Student: The target is a stress-response A/B barrel domain-containing protein from Pinidae.

Target sequence: MANSEEESTRTTAIIDFKHTVLAKFKSDLPTQQLQQLIQGLEELCSHLDFVKSFEWGTDFGQVKRQKGFTHIFVITFYGPEGLGAYVSHPLHKSYAEKFMASIEDILILDYSPLYVKSC

Starting nanobody, numbered sequentially rather than by an antibody scheme: QVQLVESGGGLVQPGGSLRLSCAASGFTLSSRYMSWVRQAPGEGFEWVSSIFRYGFVYDGDSAKGRFTTSRDDAKNTLYLQMSNLQPEDTGVYYCATGRVFSRSLAFDSWGQGTQVTVSS

Co-folded model of the target and the binder:
Amino acid sequence: MANSEEESTRTTAIIDFKHTVLAKFKSDLPTQQLQQLIQGLEELCSHLDFVKSFEWGTDFGQVKRQKGFTHIFVITFYGPEGLGAYVSHPLHKSYAEKFMASIEDILILDYSPLYVKSC
Amino acid sequence: QVQLVESGGGLVQPGGSLRLSCAASGFTLSSRYMSWVRQAPGEGFEWVSSIFRYGFVYDGDSAKGRFTTSRDDAKNTLYLQMSNLQPEDTGVYYCATGRVFSRSLAFDSWGQGTQVTVSS
Repeated sequence: MANSEEESTRTTAIIDFKHTVLAKFKSDLPTQQLQQLIQGLEELCSHLDFVKSFEWGTDFGQVKRQKGFTHIFVITFYGPEGLGAYVSHPLHKSYAEKFMASIEDILILDYSPLYVKSC
Repeated sequence: QVQLVESGGGLVQPGGSLRLSCAASGFTLSSRYMSWVRQAPGEGFEWVSSIFRYGFVYDGDSAKGRFTTSRDDAKNTLYLQMSNLQPEDTGVYYCATGRVFSRSLAFDSWGQGTQVTVSS
């Protein structure tokens, strides 16, 4: 096959690495304090150039298998080394202390997607 | 042009308190992250705290439990309320700002600093 046709389509793939956090917040945490905590994470992620994306949400509640977790936070890095840079970052160190003081329970899964549906 | 002017430093006894101010001009404080950084005599810079757009504060180890960082957007002024000051808090305190954090803290504009001296 002619290399000239193939060379125009070759790209270097970047492997996503997802840091996924399910949280159950303390029942006595004021709503405004929870909002400020989430805004703090949004701002932190938006200003770290090694963070590819950030998303979060609350459990929709329809399936009722959430095991008490109410919130999900997903930070996407360009690779697993991004998680290392994130957890060691001084801003994250300060943020994580405040986050951990506000939660009753946490579940963390870190993974690279094994397949992605093309749409 | 961006300008940052610190004030409120001085001589205080151990256990004392000071409130530092940083008046900003040439930009809106809420458009950038703002930080307090200090330098003890003969030492490198130490990050004290940062505050972002919605007021969430990130504290370094030296600030925890003793220092409170706040911002008044109407006055375009950053504050550091320091309490229970000790001799190791002696140094020049700067306010600083940057645009984007990389893998480390980075600052592109600094004030001239205000001297804090804690001595009995």

All structures and outcomes here are computed predictions, not laboratory measurements. What does Y54F+D59G do to the nanobody in the first round?

Tutor: It is predicted to impair binding severely. In the baseline, our best design so far, CDR2 residue Y54 rests against the target's Q39 and E43, while D59 forms a salt bridge with target K98. Glycine cannot supply that charge, a plausible cost, but the variant has no reliable pose to confirm it.

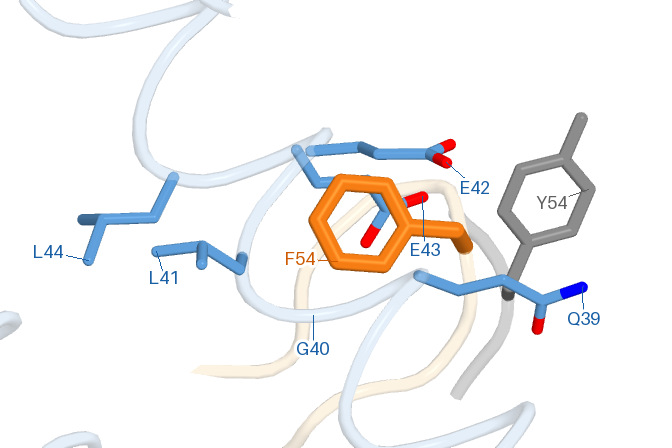
Y54F, overlaid on the baseline pose near target Q39 and E43, with the old side chain gray, the new one orange and target residues blue. Each close-up shows one of several predicted models, with close polar atoms joined by dashes; the text counts only contacts that most of the models share.

Student: What about R53Y+Y54K?

Tutor: That is expected to hurt. Binder R53 hydrogen-bonds through its backbone to target E43; Y53 loses that bond and leans on target H47. K54 keeps the tyrosine's contacts but gains no salt bridge, so the lost bond may go uncompensated.

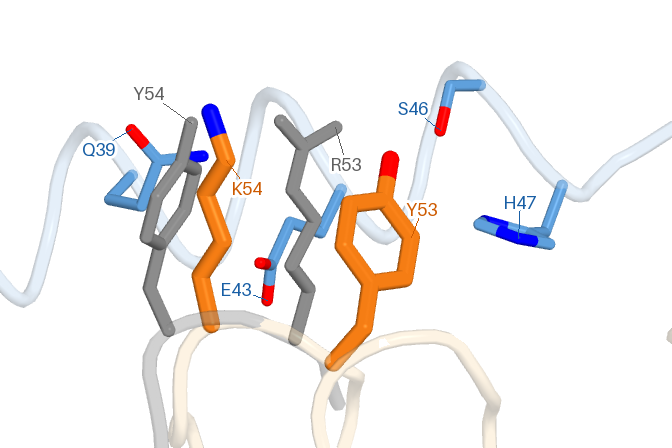
R53Y and Y54K beside target Q39, E43 and H47.

Student: And Y54N+S102R?

Tutor: The pair is computed to be strongly unfavorable. Asparagine offers less surface to the target's Q39 and E43. In CDR3, S102 has a backbone hydrogen bond to target H89, and a long arginine might disturb that loop. With the placement uncertain, both explanations are guesses.

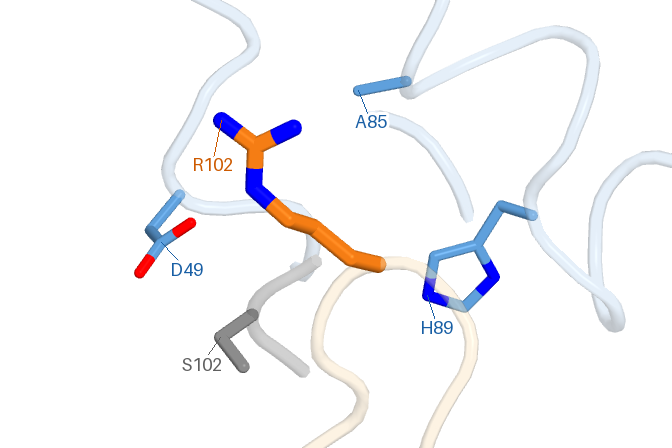
S102R, superimposed on the baseline pose near target D49, A85 and H89.

Student: How does D59V+S102Y fare?

Tutor: It is predicted to diminish binding sharply, leaving no dependable pose. Valine cannot pair with the target's K98 as aspartate does, and tyrosine puts a large ring where a small serine sits. Either could be responsible.

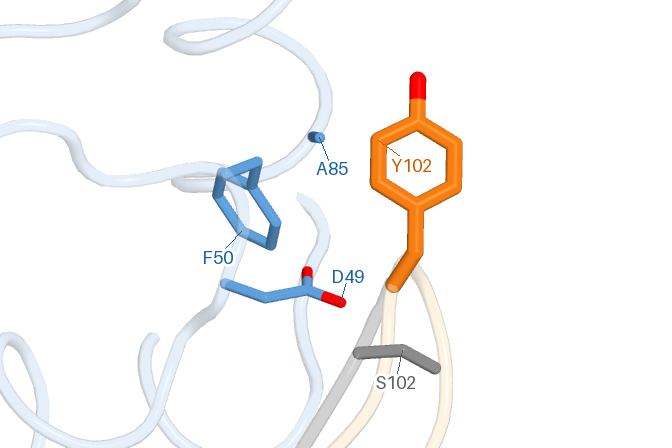
S102Y, placed on the baseline pose near target D49, F50 and A85.

Student: Next comes R53L+Y54E+Y58T.

Tutor: These are expected to hurt badly, and the complex becomes uncertain. Binder Y58 lies against the target's L44, L91 and Y95 and hydrogen-bonds to the backbone of G40. Threonine probably covers too little of that hydrophobic patch. The mutations at 53 and 54 also make the loop more negative beside target E42 and E43, which could repel it.

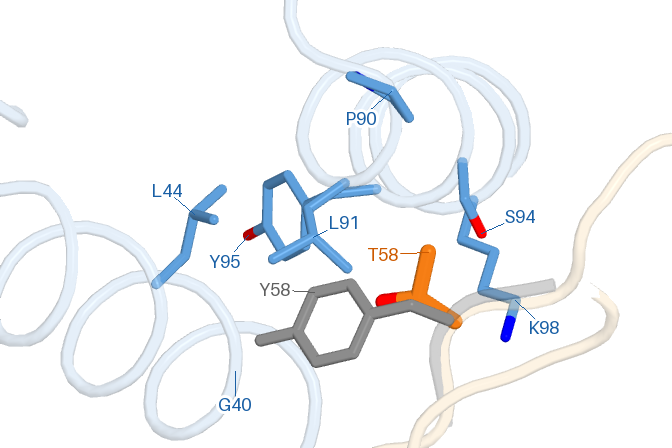
Y58T, overlaid on the baseline pose among target G40, L44, L91 and Y95.

Student: What happens with F56I+D59Y?

Tutor: Binding is predicted to be greatly impaired. The binder's F56 nestles among target Q36, L37, G40, Y95 and K98. Isoleucine is hydrophobic too, but may not fill a flat ring's place, and Y59 gives up the salt bridge. No trustworthy pose emerges to distinguish these costs.

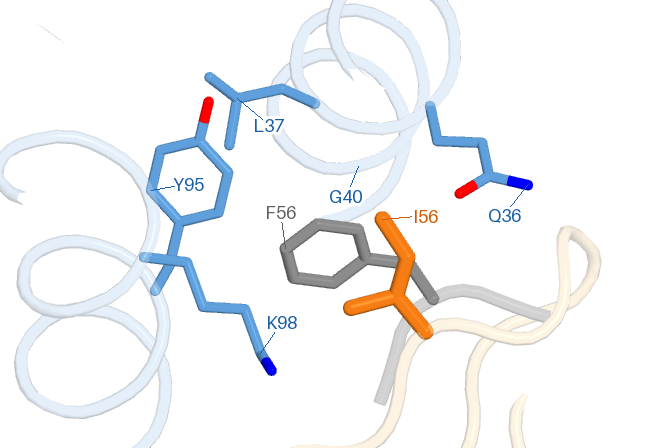
F56I among target Q36, L37, G40, Y95 and K98.

Student: And R53F+V57A+A106G?

Tutor: This set is computed to be highly unfavorable, with no settled pose. The old contacts explain little: binder R53 and V57 bond to target E43 and K98 through backbone atoms that the replacements also have, and A106 has no steady contact. Altered loop shape or flexibility is one possibility.

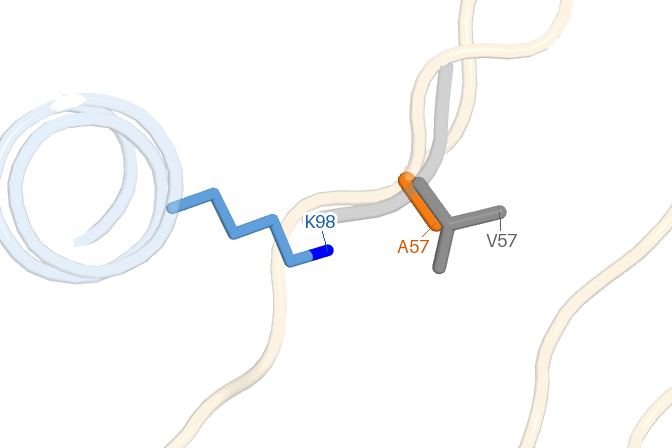
V57A next to target K98.

Student: What does F52H+F101T do?

Tutor: It is expected to hurt. Binder F52 touches the target's E43 and H47, while F101 touches H47 and L91 and makes backbone bonds with H47 and D49. More polar replacements may cover this surface less well, though their positions cannot be assigned with confidence.

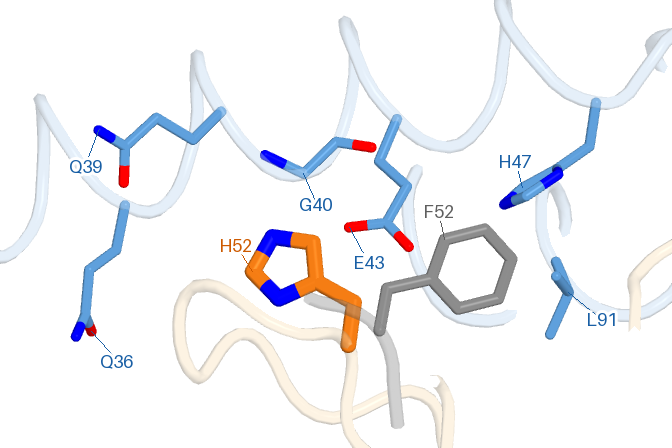
F52H near target E43, H47 and L91.

Student: How about F52R+Y54N?

Tutor: A large drop in binding is predicted. Both aromatic rings that meet target E43 disappear. Arginine might seem a natural partner for that glutamate, but no convincing pose supports the pairing. A complementary charge presumably needs suitable geometry too.

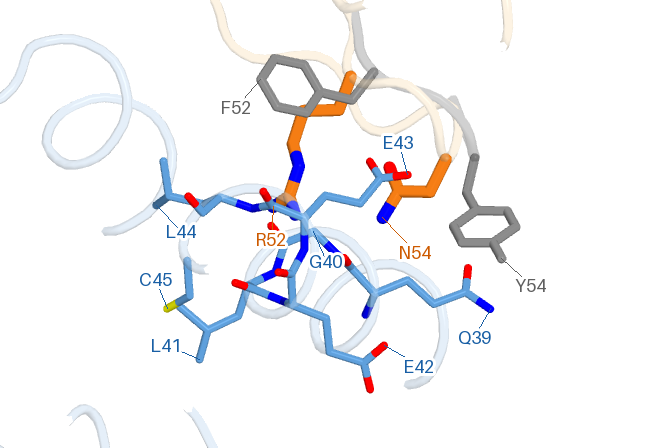
F52R and Y54N, superimposed on the baseline pose near target Q39, E42 and E43.

Student: The next round is Y58F+D59G+L105F.

Tutor: It is predicted to impair binding heavily, and the pose is unresolved. Binder 58 loses the hydroxyl that can bond to target G40, 59 loses its charge, and 105 becomes bulkier against target P90 and L91. D59 is a recurring suspect, but it never changes alone.

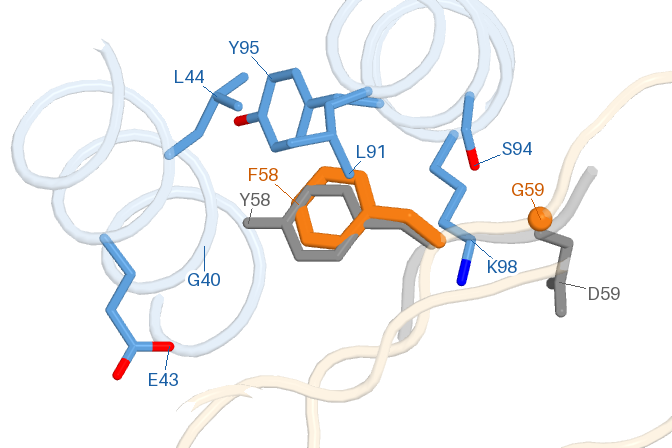
Y58F and D59G near target G40, L91, S94 and K98.

Student: What about two leucines, F52L+S102L?

Tutor: They are computed to be very unfavorable. L52 may not match the ring's coverage of target E43 and H47, and L102 brings a nonpolar group near the acidic target D49. Lacking a credible pose, these remain inferences.

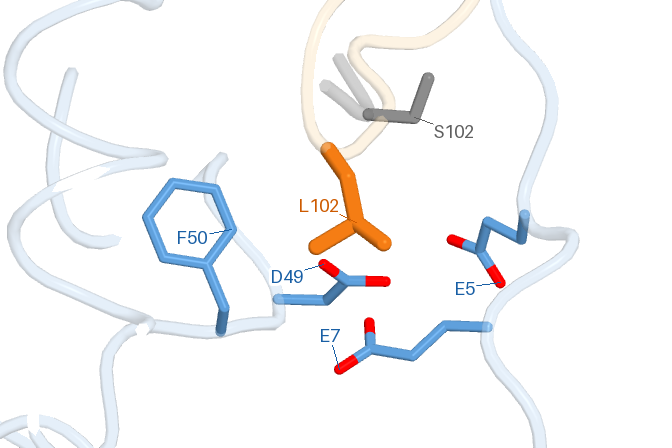
S102L with target E5, E7, D49 and F50.

Student: And F56D+D59F?

Tutor: That exchange is expected to hurt greatly, with no clear placement. The binder's overall composition is unchanged, but a charge now occupies the ring's site by target L37 and Y95, and a ring replaces the salt-bridge partner of K98. Each chemistry probably suits its original location better.

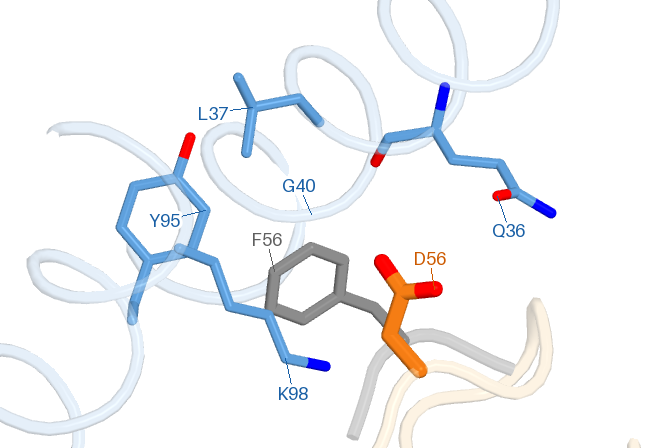
F56D among target Q36, L37, Y95 and K98.

Student: How does S50T+Y54H+D59E do?

Tutor: It is predicted to diminish binding substantially. Binder S50 only grazes target L91, H54 is still aromatic, and E59 is still acidic. The longer glutamate might misalign with target K98, but the pose is unreliable and the old contacts do not explain so large a loss.

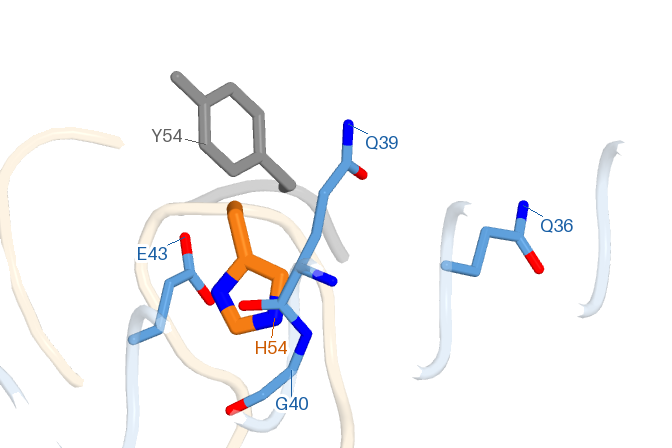
Y54H, laid over the baseline pose near target Q36, Q39 and E43.

Student: What about Y54R+V57T?

Tutor: This pair is predicted to improve binding and becomes the baseline. R54 retains the tyrosine's contacts with target Q39 and E43 and adds a salt bridge to E42. T57 keeps the backbone bond to target K98, and its hydroxyl adds a hydrogen bond there. Either gain could matter. The earlier K54 formed no such bridge, so arginine's reach and shape may count as well as its charge.

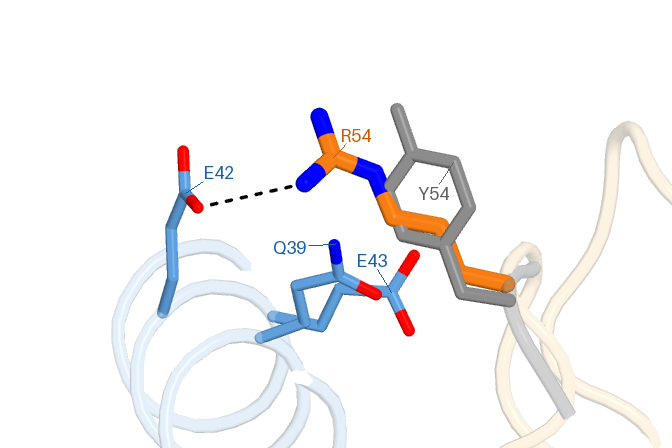
Y54R beside target Q39, E42 and E43.

Student: From that baseline, what does R53T+T57V do?

Tutor: It is computed to be unfavorable, so the baseline stays. Binder R53 now only brushes target E43, and T53 gains backbone and side-chain hydrogen bonds to it. However, returning to V57 removes the hydroxyl's bond to target K98. That loss may outweigh the gain.

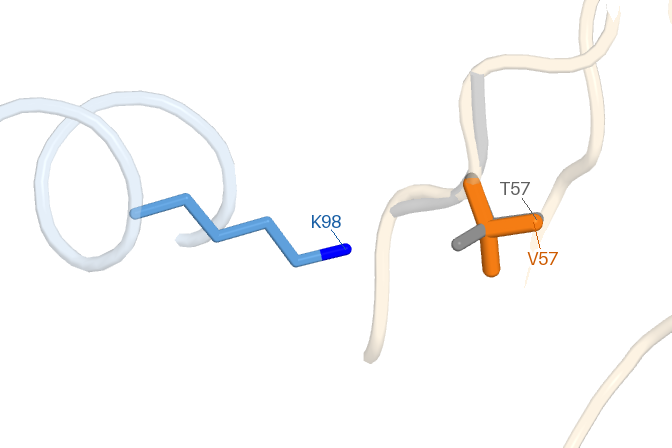
T57V next to target K98.

Student: And Y58F+S102N+L105I?

Tutor: Together they are expected to help, and all are carried forward. N102 trades serine's bond to target H89 for one to the backbone of D49, and lies against D49 and F50. F58 gives up target G40, L44 and Y95, sitting against L91 and S94, while I105 keeps L91 but leaves P90.

The interface shifts elsewhere too. Binder R54 gains a backbone bond to target Q36, and V100 meets H47 and L91. Meanwhile, binder W47 leaves target P90, R54 stops resting against E43, and F101 loses its backbone bond with H47. No single mutation can take the credit, but Y58's hydroxyl appears dispensable in this combination.

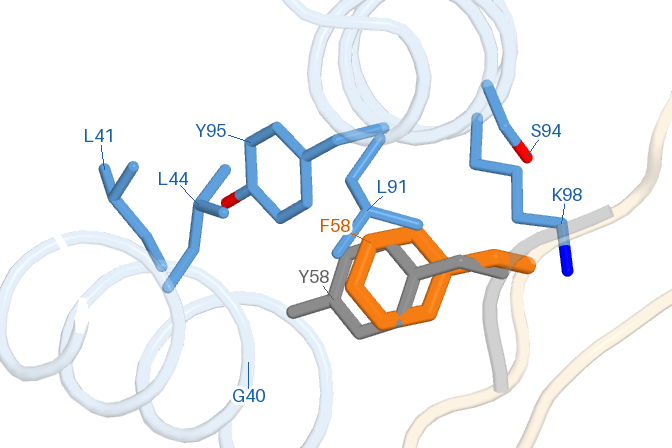
Y58F among target G40, L44, L91, S94 and Y95.

Student: What does Y33F+R53T do?

Tutor: It is predicted to boost binding and becomes the baseline. In CDR1, F33 touches target L91 as tyrosine does, and a ring without a hydroxyl may suit that leucine better. Binder R53 has a salt bridge to target E43 in the preceding baseline; T53 replaces it with a side-chain hydrogen bond and close contact, keeping the backbone bond. R53T thus appears in both a loss and a gain, consistent with T57V causing the earlier setback, though the surrounding sequence differs too.

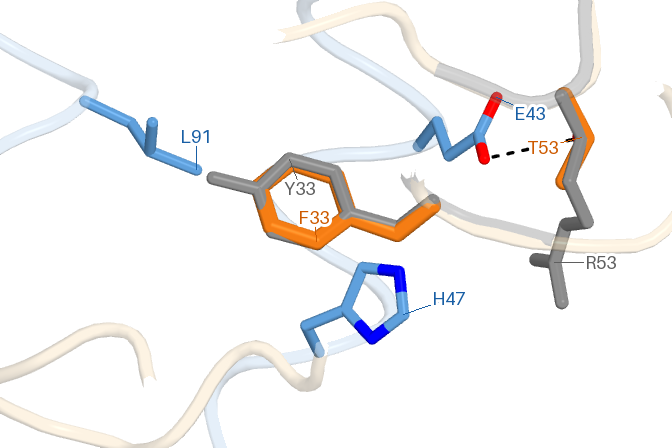
R53T and Y33F near target E43, H47 and L91.

Student: Which design is best overall?

Tutor: This last one, Y33F+R53T+Y54R+V57T+Y58F+S102N+L105I. It is predicted to bind far better than the start, with a confidently modelled interface.

Final sequence: QVQLVESGGGLVQPGGSLRLSCAASGFTLSSRFMSWVRQAPGEGFEWVSSIFTRGFTFDGDSAKGRFTTSRDDAKNTLYLQMSNLQPEDTGVYYCATGRVFNRSIAFDSWGQGTQVTVSS

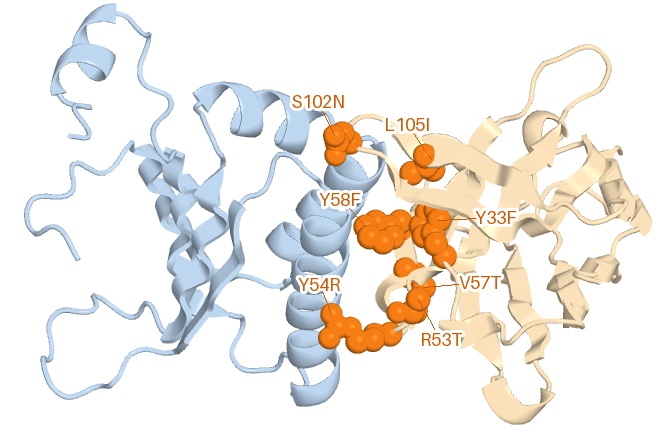
The final complex, with the target pale blue, the binder pale orange and the mutated side chains as orange spheres.

Student: So what does this target want from a binder?

Tutor: The predictions favor a hydrophobic center with well-placed polar partners around it. Binder F33, W47, F52, F58, V100 and I105 gather around target L91, while F56 supplies a ring beside L37 and Y95.

At the target's acidic E42 and E43, they favor arginine at binder 54 for salt bridges and threonine at 53 for hydrogen bonding. Target K98 is met by the hydroxyl of binder T57 and the carboxylate of D59, and framework D61 and K64 pair with target K93 and E97. In CDR3, a modest polar side chain, N102, suits target D49 and F50.

The predictions argue against replacing binder D59, even with glutamate, removing the rings at 52, 56, 58 or 101, putting an acid at 54, or placing bulky residues at 102. Since mutations always come in combinations, these are patterns rather than isolated effects.